# Reading a minibinder's interface with a DinB-like protein

## The starting design

A 72-residue helical minibinder is modelled against a DinB-like domain-containing protein from unclassified Armatimonadota. The target sequence may cover only one domain.

Target: MNTFDDAVREWVSGAMSCYISDLSALTHEQLAASPAGHGRAAYDYSYEVAVVNDRIAQRMSGIEPEPWPFEGWMVCPDEYRDPEKISARVADSLEKILAAWDGLSAEDRMKPIETQNGTQYPVGMMHFASMHTMYHGGQLNLVQAMAGDLEVHWS

Starting binder: SDEEEKYEKQIFLWGMLFMVRFLKKKMGLPEEKAEELMDEVYELLDKENPTFEEINEVMQKIIEAAYELAEQ

Predicted structure:
Amino acid sequence: MNTFDDAVREWVSGAMSCYISDLSALTHEQLAASPAGHGRAAYDYSYEVAVVNDRIAQRMSGIEPEPWPFEGWMVCPDEYRDPEKISARVADSLEKILAAWDGLSAEDRMKPIETQNGTQYPVGMMHFASMHTMYHGGQLNLVQAMAGDLEVHWS
Amino acid sequence: SDEEEKYEKQIFLWGMLFMVRFLKKKMGLPEEKAEELMDEVYELLDKENPTFEEINEVMQKIIEAAYELAEQ
């Protein structure tokens, strides 16, 4: 895959796959804990990764998402506070964002999308998704390191 | 607080490690370059209190490496 569009897709897919692998290495206790007594729980920012991806998928599909429902940091709902369920939720969001990207023609990927938050481009949305995932991937790795796990869990 | 700021800096540094490892493992960044970048991040992790300017300088090197890969 050597086209620009294939590279954009691979960055998101690759970053998300690495994230899910690292996420799968954490126990319920680790996912629920507030690191250092004030950090966000991994359940919460992992759910945020999924919701952000879903919203990007909606915008690329021509649907304006409902307003962001939280006044502050997102909190993972009880439904997904289970290791298998949060991983599945994140994986589902990857499927949705890739499907939305794949559903755009090459021409449409170059066109701006008007949103509540201004003009955005599909490539910019995909880059944001990958960077947002990698940032929170660092948070996961810090949780793992604090528990003594310095392994890379990616295949 | 100072503790919260130090924790936020650790999050940035670990995110940078994630990014370099990703570039190496999935995007073809040469191992020698990846080791160089990771050593720079680990040097910052070993400091008692690195500045955001020092952190951002290393982040710029990582971003530049990513752009060079995308041009290939």
């Amino acid at each position: 895959m050597n086209t620009f569009d294939d590279a954009v897709r691979e960055w998101v897919s690759g970053a998300m796959s690495c994230y899910i692998s690292d996420l799968s290495a954490l126990t319920h206790e680790q996912l629920a804990a507030s690191p250092a007594g004030h950090g966000r729980a991994a359940y919460d920012y992992s759910y945020e990764v999924a919701v952000v991806n879903d919203r990007i998928a909606q915008r690329m599909s021509g649907i304006e998402p409902e307003p962001w429902p939280f006044e502050g940091w997102m909190v993972c709902p009880d439904e997904y506070r289970d290791p298998e369920k949060i991983s599945a939720r994140v994986a589902d969001s990857l499927e949705k964002i890739l499907a939305a990207w794949d559903g755009l023609s090459a021409e449409d990927r170059m066109k701006p999308i008007e949103t509540q938050n201004g003009t955005q481009y599909p490539v910019g949305m995909m880059h944001f998704a990958s960077m947002h995932t990698m940032y929170h991937g660092g948070q996961l790795n810090l949780v793992q390191a604090m528990a003594g796990d310095l392994e890379v869990h990616w295949s | 607080s100072d503790e919260e700021e130090k924790y936020e800096k650790q999050i940035f540094l670990w995110g940078m490690l994630f990014m370099v490892r990703f570039l190496k493992k999935k995007m073809g960044l040469p191992e020698e370059k990846a080791e160089e970048l990771m050593d720079e991040v680990y040097e910052l992790l070993d400091k008692e209190n690195p500045t955001f300017e020092e952190i951002n300088e290393v982040m710029q090197k990582i971003i530049e490496a990513a752009y060079e890969l995308a041009e290939q």

Every structure and every effect on binding here comes from computation, not experiment.

The binder's helix 1 lies across the target. At one end, binder Tyr7, Ile11, Phe12 and Trp14 meet a surface that includes target Tyr135, Gly138 and Leu142. Further along, binder Phe18, Met19 and Phe22 gather around target Met134, and Arg21 and Lys25 rest on target Trp154. Binder Ala66, in helix 3, touches target Trp11.

All mutations are in the binder. Each mutant is made from and compared with the reference, the best design so far, which stays the same unless a replacement is announced.

## The middle of helix 1

Binder Gly15 only grazes target Met134 and Gly138. Does G15L help, hurt or make no difference?

Prediction: It hurts. The mutant has no reliable binding pose. Glycine probably lets the helix approach the target closely, leaving no room for leucine.

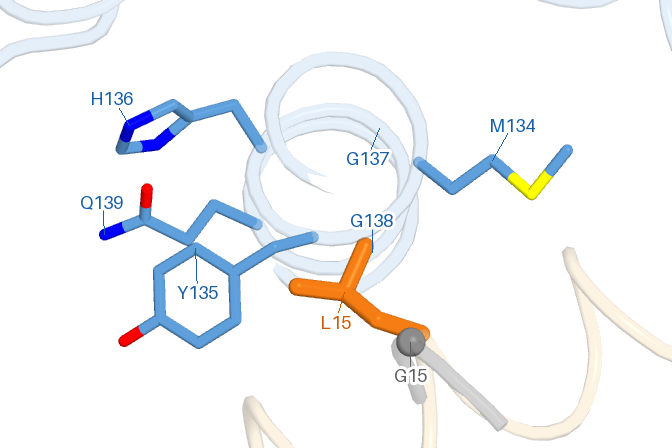
G15L on the earlier pose near target Met134 and Gly138, with the old side chain gray, the new one orange and target residues blue. These views use one predicted model apiece and draw its polar contacts as dashes; only those that persist from model to model count as bonds in the text.

Binder Phe22 packs against target Trp11, Gly14, Ala15, Met134 and Trp154. Does F22I reduce the binder's hold?

Prediction: Yes, the hold is reduced. No convincing pose emerges. Isoleucine is hydrophobic too, but its short, branched shape probably cannot span this site as a flat ring does.

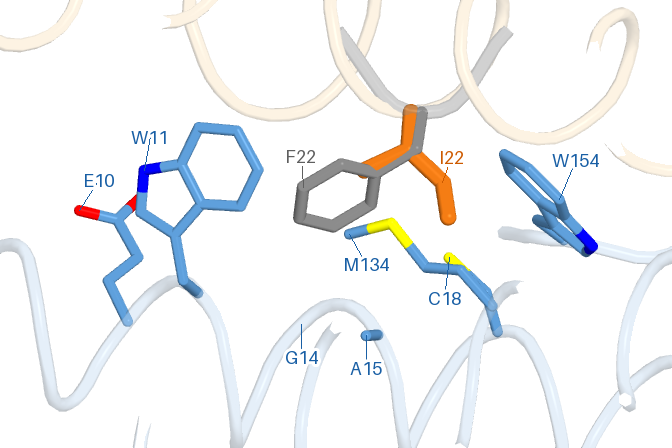
F22I on the earlier pose, with target Trp11, Met134 and Trp154.

Binder Glu3 has no steady target contact, Trp14 covers target Gly138, Asn141, Leu142 and Ala145, and Phe22 and Ala66 both touch target Trp11. Tighter or looser binding after E3K+W14P+F22H+A66Q?

Prediction: Looser. The model cannot place this mutant with confidence. Proline may disrupt helix 1, and histidine brings polarity into a hydrophobic site, but no single mutation can be blamed.

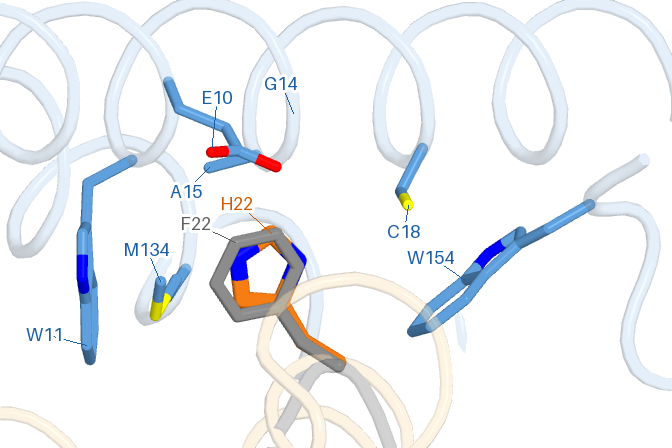
F22H on the earlier pose, with target Trp11, Ala15 and Met134.

## Helix 1 and its neighbours in helix 3

Binder Phe12 rests on target Tyr135, and Trp14 lies over target Gly138 and Leu142. Binder Asn49, in a loop, and Met59, in helix 3, make no lasting target contact. Is F12K+W14A+N49D+M59F a worse binder than the reference?

Prediction: No, it binds better, and it becomes the reference. Lys12 only brushes Tyr135, Ala14 keeps Gly138 and Leu142, and Asp49 makes no steady contact. Phe59 grazes target Met131, which binder Ile63 now packs against, while binder Tyr7 loses Leu142. These contacts do not clearly explain the gain, and the credit belongs to the set.

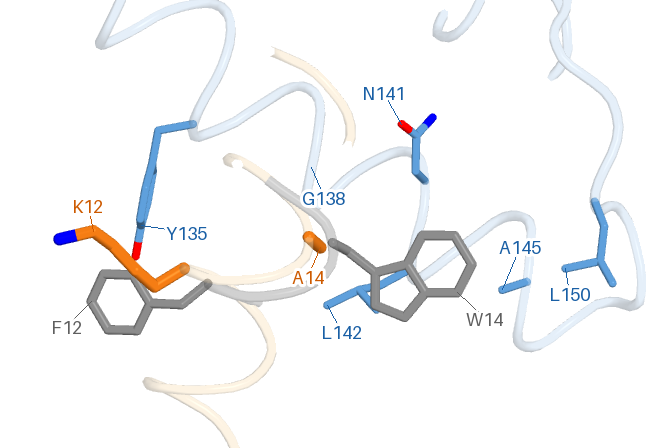
W14A and F12K, with target Tyr135, Gly138 and Leu142.

Binder Phe18 sits among target Cys18, Met134, Gly137 and Trp154. Might F18H be expected to bind more poorly?

Prediction: Yes, much poorer binding is expected. The pose becomes uncertain. Histidine keeps a ring, but a smaller, more polar one that probably suits this nonpolar pocket badly.

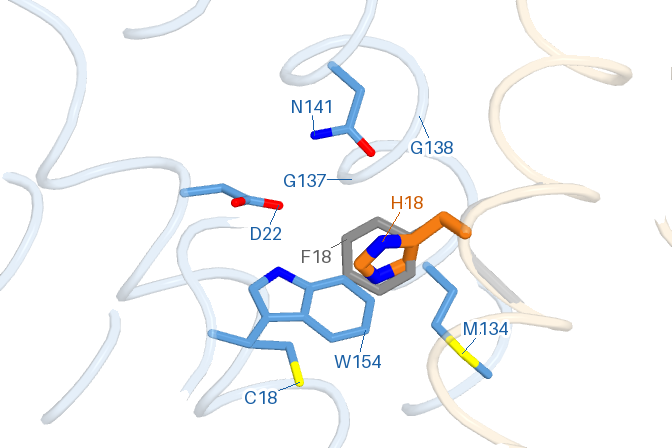
F18H on the earlier pose, with target Cys18, Met134 and Trp154.

Binder Lys12 brushes target Tyr135, Met16 and Asp49 have no steady contacts, and Phe22 sits between target Trp11 and Trp154. How does K12M+M16L+F22Y+D49N rate: helpful, harmful or neutral?

Prediction: Very harmful. No dependable pose is found. Tyrosine's hydroxyl may crowd the Phe22 site, though the accompanying mutations leave the cause open.

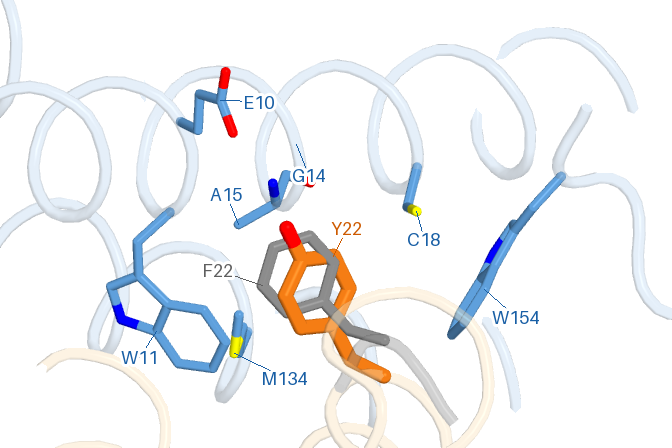
F22Y, with target Trp11, Gly14, Ala15 and Trp154.

Binder Ile63, in helix 3, leans on target Met131. Does I63F weaken the binder's hold?

Prediction: Yes, it weakens. Phe63 finds no steady target contact, although binder Tyr7 gains one with target His38. The rigid ring apparently cannot nestle against methionine as isoleucine does.

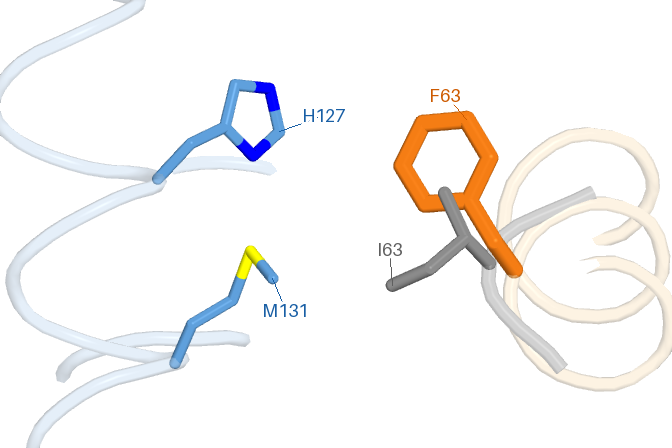
I63F, with target His127 and Met131.

Binder Gln10, Leu23 and Phe59 lightly touch target Leu142, Trp11 and Met131, respectively, while Phe18 fills its pocket beside target Met134. Tighter or looser after Q10M+F18I+L23W+F59Y?

Prediction: Far looser. The binder's placement is no longer credible. Losing the ring at position 18 is a plausible cause, as is the added bulk at 23, but this mutant cannot separate them.

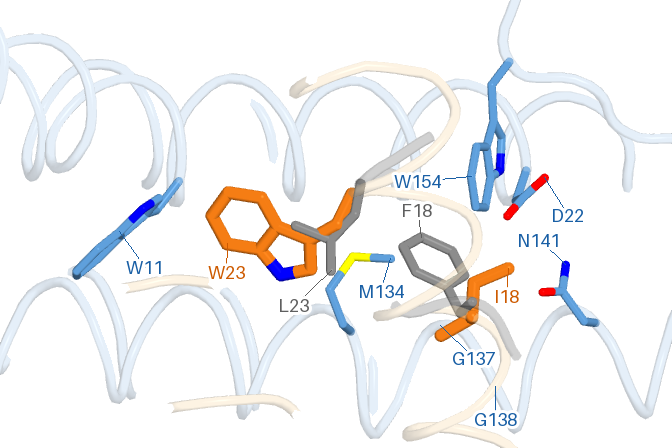
F18I and L23W, with target Trp11, Met134 and Trp154.

## Around target Trp154 and Trp11

In the reference, binder Arg21 hydrogen-bonds to target Asn141 and packs against Trp154. Does R21D make a worse binder?

Prediction: Yes, it binds far worse. Asp21 has no steady target contact, and the binder adopts a different pose. Arginine's long chain and flat, positive tip can lie along a tryptophan ring, and short, negative aspartate probably reaches neither partner.

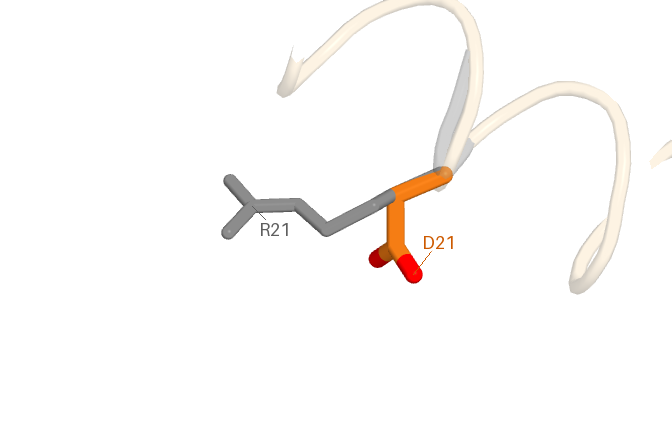
R21D, with the old binder laid onto the new pose and no target residue close enough to draw.

Binder Ala70, near the end of helix 3, packs against target Phe4. Should A70E be expected to bind more poorly?

Prediction: Yes, much more poorly. Glu70 trades Phe4 for target Trp11, which it both packs against and hydrogen-bonds to. The new bond probably cannot repay the cost of putting a charge in this hydrophobic corner.

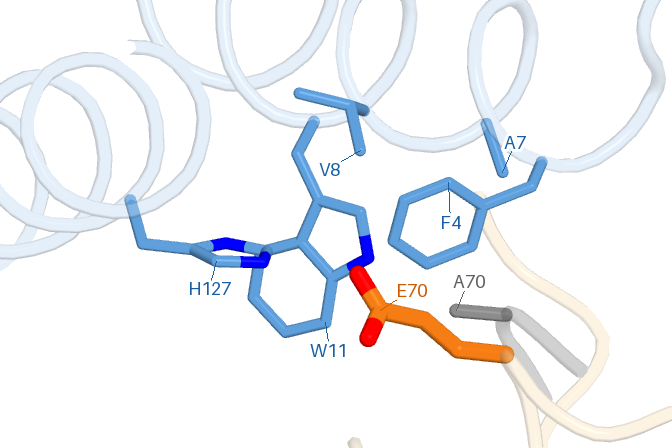
A70E, with target Phe4, Trp11 and His127.

Binder Phe18 lies against target Gly137, with Cys18, Met134 and Trp154 around it. Does F18W help, hurt or leave binding unchanged?

Prediction: It hurts badly. The model settles on no trustworthy pose. Tryptophan is aromatic, but its double ring is probably too large for the pocket.

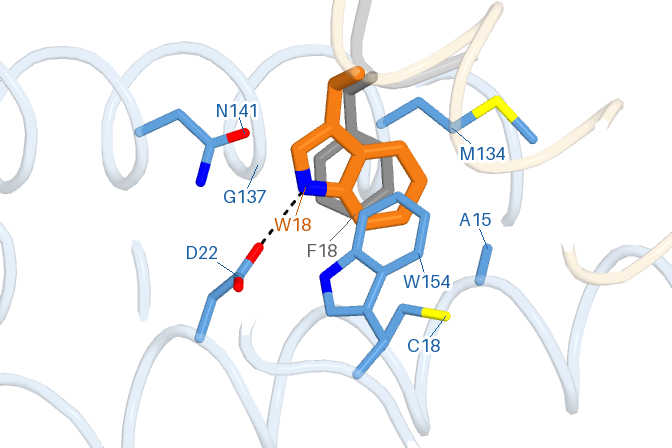
F18W, with target Cys18, Met134, Gly137 and Trp154.

At the same site, binder Phe18 offers a flat face to target Met134 and Trp154. Does F18L loosen the hold?

Prediction: Yes, greatly. Again the pose is unreliable. Together with histidine and tryptophan, leucine suggests that neither a ring nor hydrophobicity is enough: the pocket seems to need phenylalanine's size and shape too.

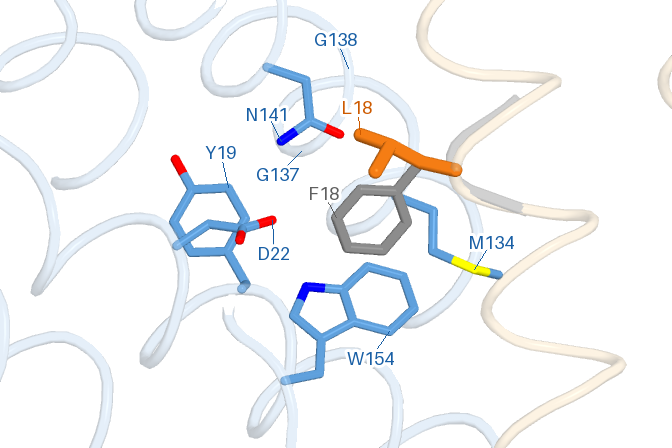
F18L on the earlier pose, with target Met134, Gly137 and Trp154.

## Along target Leu142 and out to Phe4

Binder Ala14 packs against target Gly138 and Leu142. Tighter or looser after A14N?

Prediction: Looser. Asn14 keeps both contacts, and binder Tyr67 gains target Trp11, so lost contacts are not the explanation. A polar amide probably suits this nonpolar surface less well, and asparagine is also a poorer helix former.

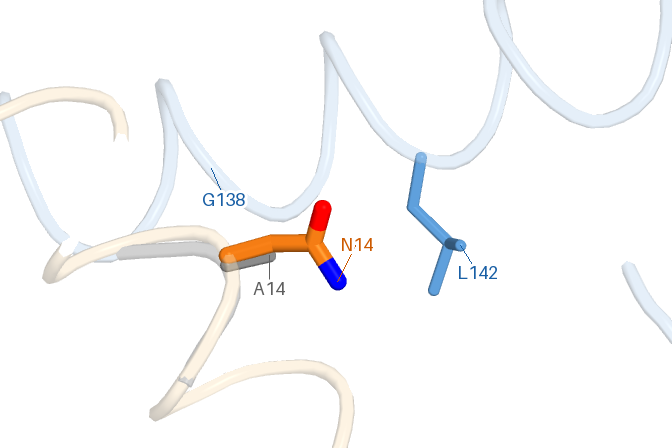
A14N, with target Gly138 and Leu142.

Binder Phe18 occupies its pocket, and Lys26 packs against target Cys18 and hydrogen-bonds to the backbone of Ser155. Binder Ile63 touches target Met131, and Glu71 skims target Phe4. Is F18R+K26Y+I63V+E71R worse than the reference?

Prediction: Yes, it binds far worse. No clear pose survives. A charge in the Phe18 pocket is a likely problem, though the other mutations may contribute.

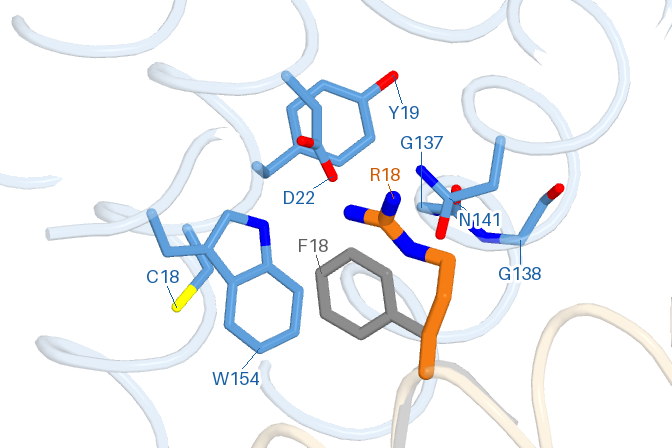
F18R on the earlier pose, with target Cys18, Gly137 and Trp154.

Binder Ala14 presents just a methyl group to target Gly138 and Leu142. Might A14G bind more poorly?

Prediction: Yes, far poorer binding is expected. The complex cannot be modelled confidently. Glycine removes the remaining side chain and, next to binder Gly15, may make the helix too flexible.

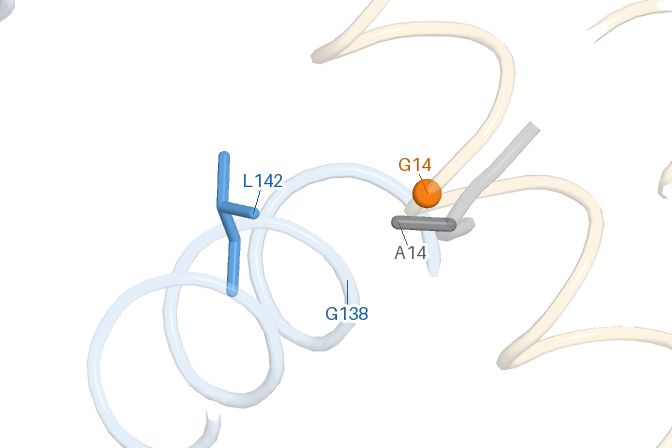
A14G, with target Gly138 and Leu142.

Binder Glu71, at the tip of helix 3, makes only glancing contact with target Phe4. Is E71L helpful, harmful or neutral?

Prediction: Helpful, and this mutant becomes the reference. Leu71 packs against Phe4, while binder Ile63 gains target His127 and binder Tyr67 gains target Trp11. A hydrophobic side chain probably suits the ring better than a carboxylate and helps seat helix 3.

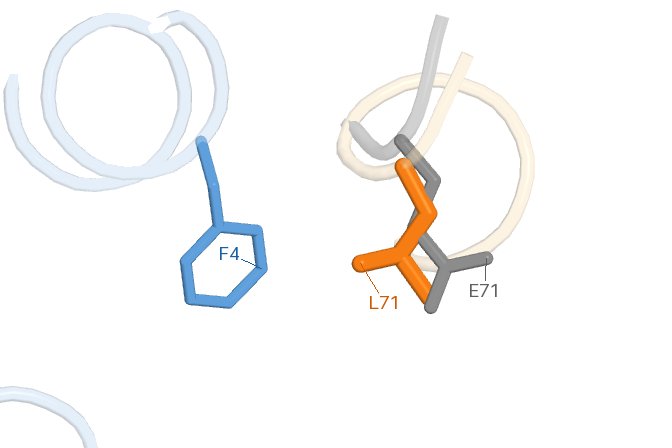
E71L, with target Phe4.

Binder Ala14 still touches target Gly138 and Leu142. Does A14W, a return to the starting residue, reduce the hold?

Prediction: No, the hold becomes firmer, and this mutant becomes the reference. Trp14 also reaches target Asn141 and Ala145. Binder Tyr7 regains target Leu142, and binder Ala66 packs against target Trp11. Binder Met27, Phe59 and Ile63 lose target Ala7, Met131 and His127, respectively.

The broad ring probably wins by covering more of the surface. This suggests that the earlier gain from F12K+W14A+N49D+M59F came despite W14A, although the background now includes Leu71.

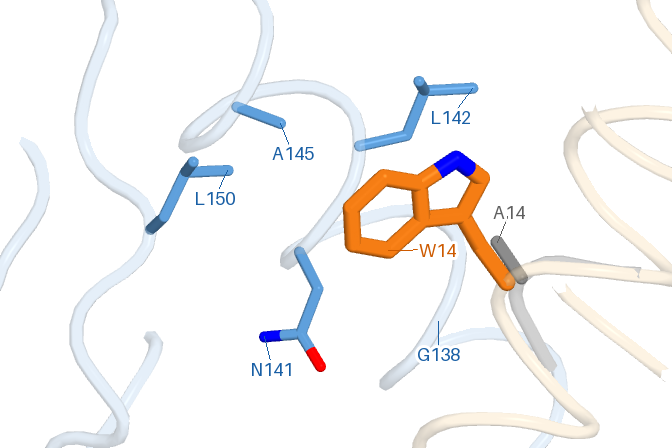
A14W, with target Gly138, Asn141, Leu142 and Ala145.

Binder Gln10 just reaches target Leu142. Tighter or looser after Q10K?

Prediction: Neither, really, so Gln10 stays. Lys10 makes the same faint contact. This edge position probably leaves either long, polar side chain mostly in water.

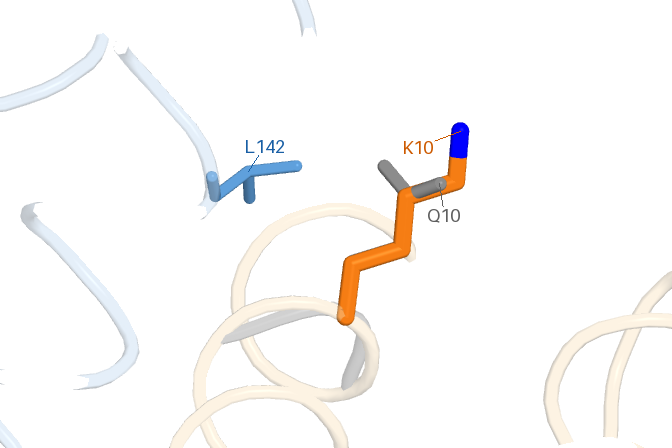
Q10K, with target Leu142.

## What this target wants

The best design carries F12K+N49D+M59F+E71L, with Trp14 restored. It is predicted to bind far better than the start, and its interface is modelled with confidence.

Final binder: SDEEEKYEKQIKLWGMLFMVRFLKKKMGLPEEKAEELMDEVYELLDKEDPTFEEINEVFQKIIEAAYELALQ

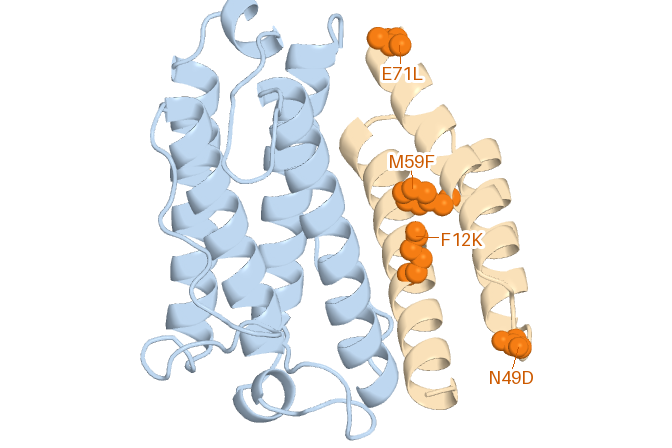
The final complex, with the target pale blue, the binder pale orange and side chains that differ from the start as orange spheres.

The predictions favor a hydrophobic, largely aromatic face on binder helix 1. Phe18 and Phe22 fit around target Met134 and Trp154, and every mutant that replaces either is predicted to bind worse. Position 14 does best with tryptophan over target Gly138 and Leu142, with alanine a workable alternative. Position 15 favors glycine over leucine, and position 21 favors arginine over aspartate beside target Trp154.

On binder helix 3, they favor Ile63 against target Met131, and nonpolar Ala70 and Leu71 against target Phe4. Binder Tyr67 also packs into this corner and hydrogen-bonds to target His127, though it is never mutated.

The predictions argue against bulk at binder position 15, reshaped side chains at 18 and 22, glycine or asparagine at 14, phenylalanine at 63, and acidic residues at 21, 70 and 71.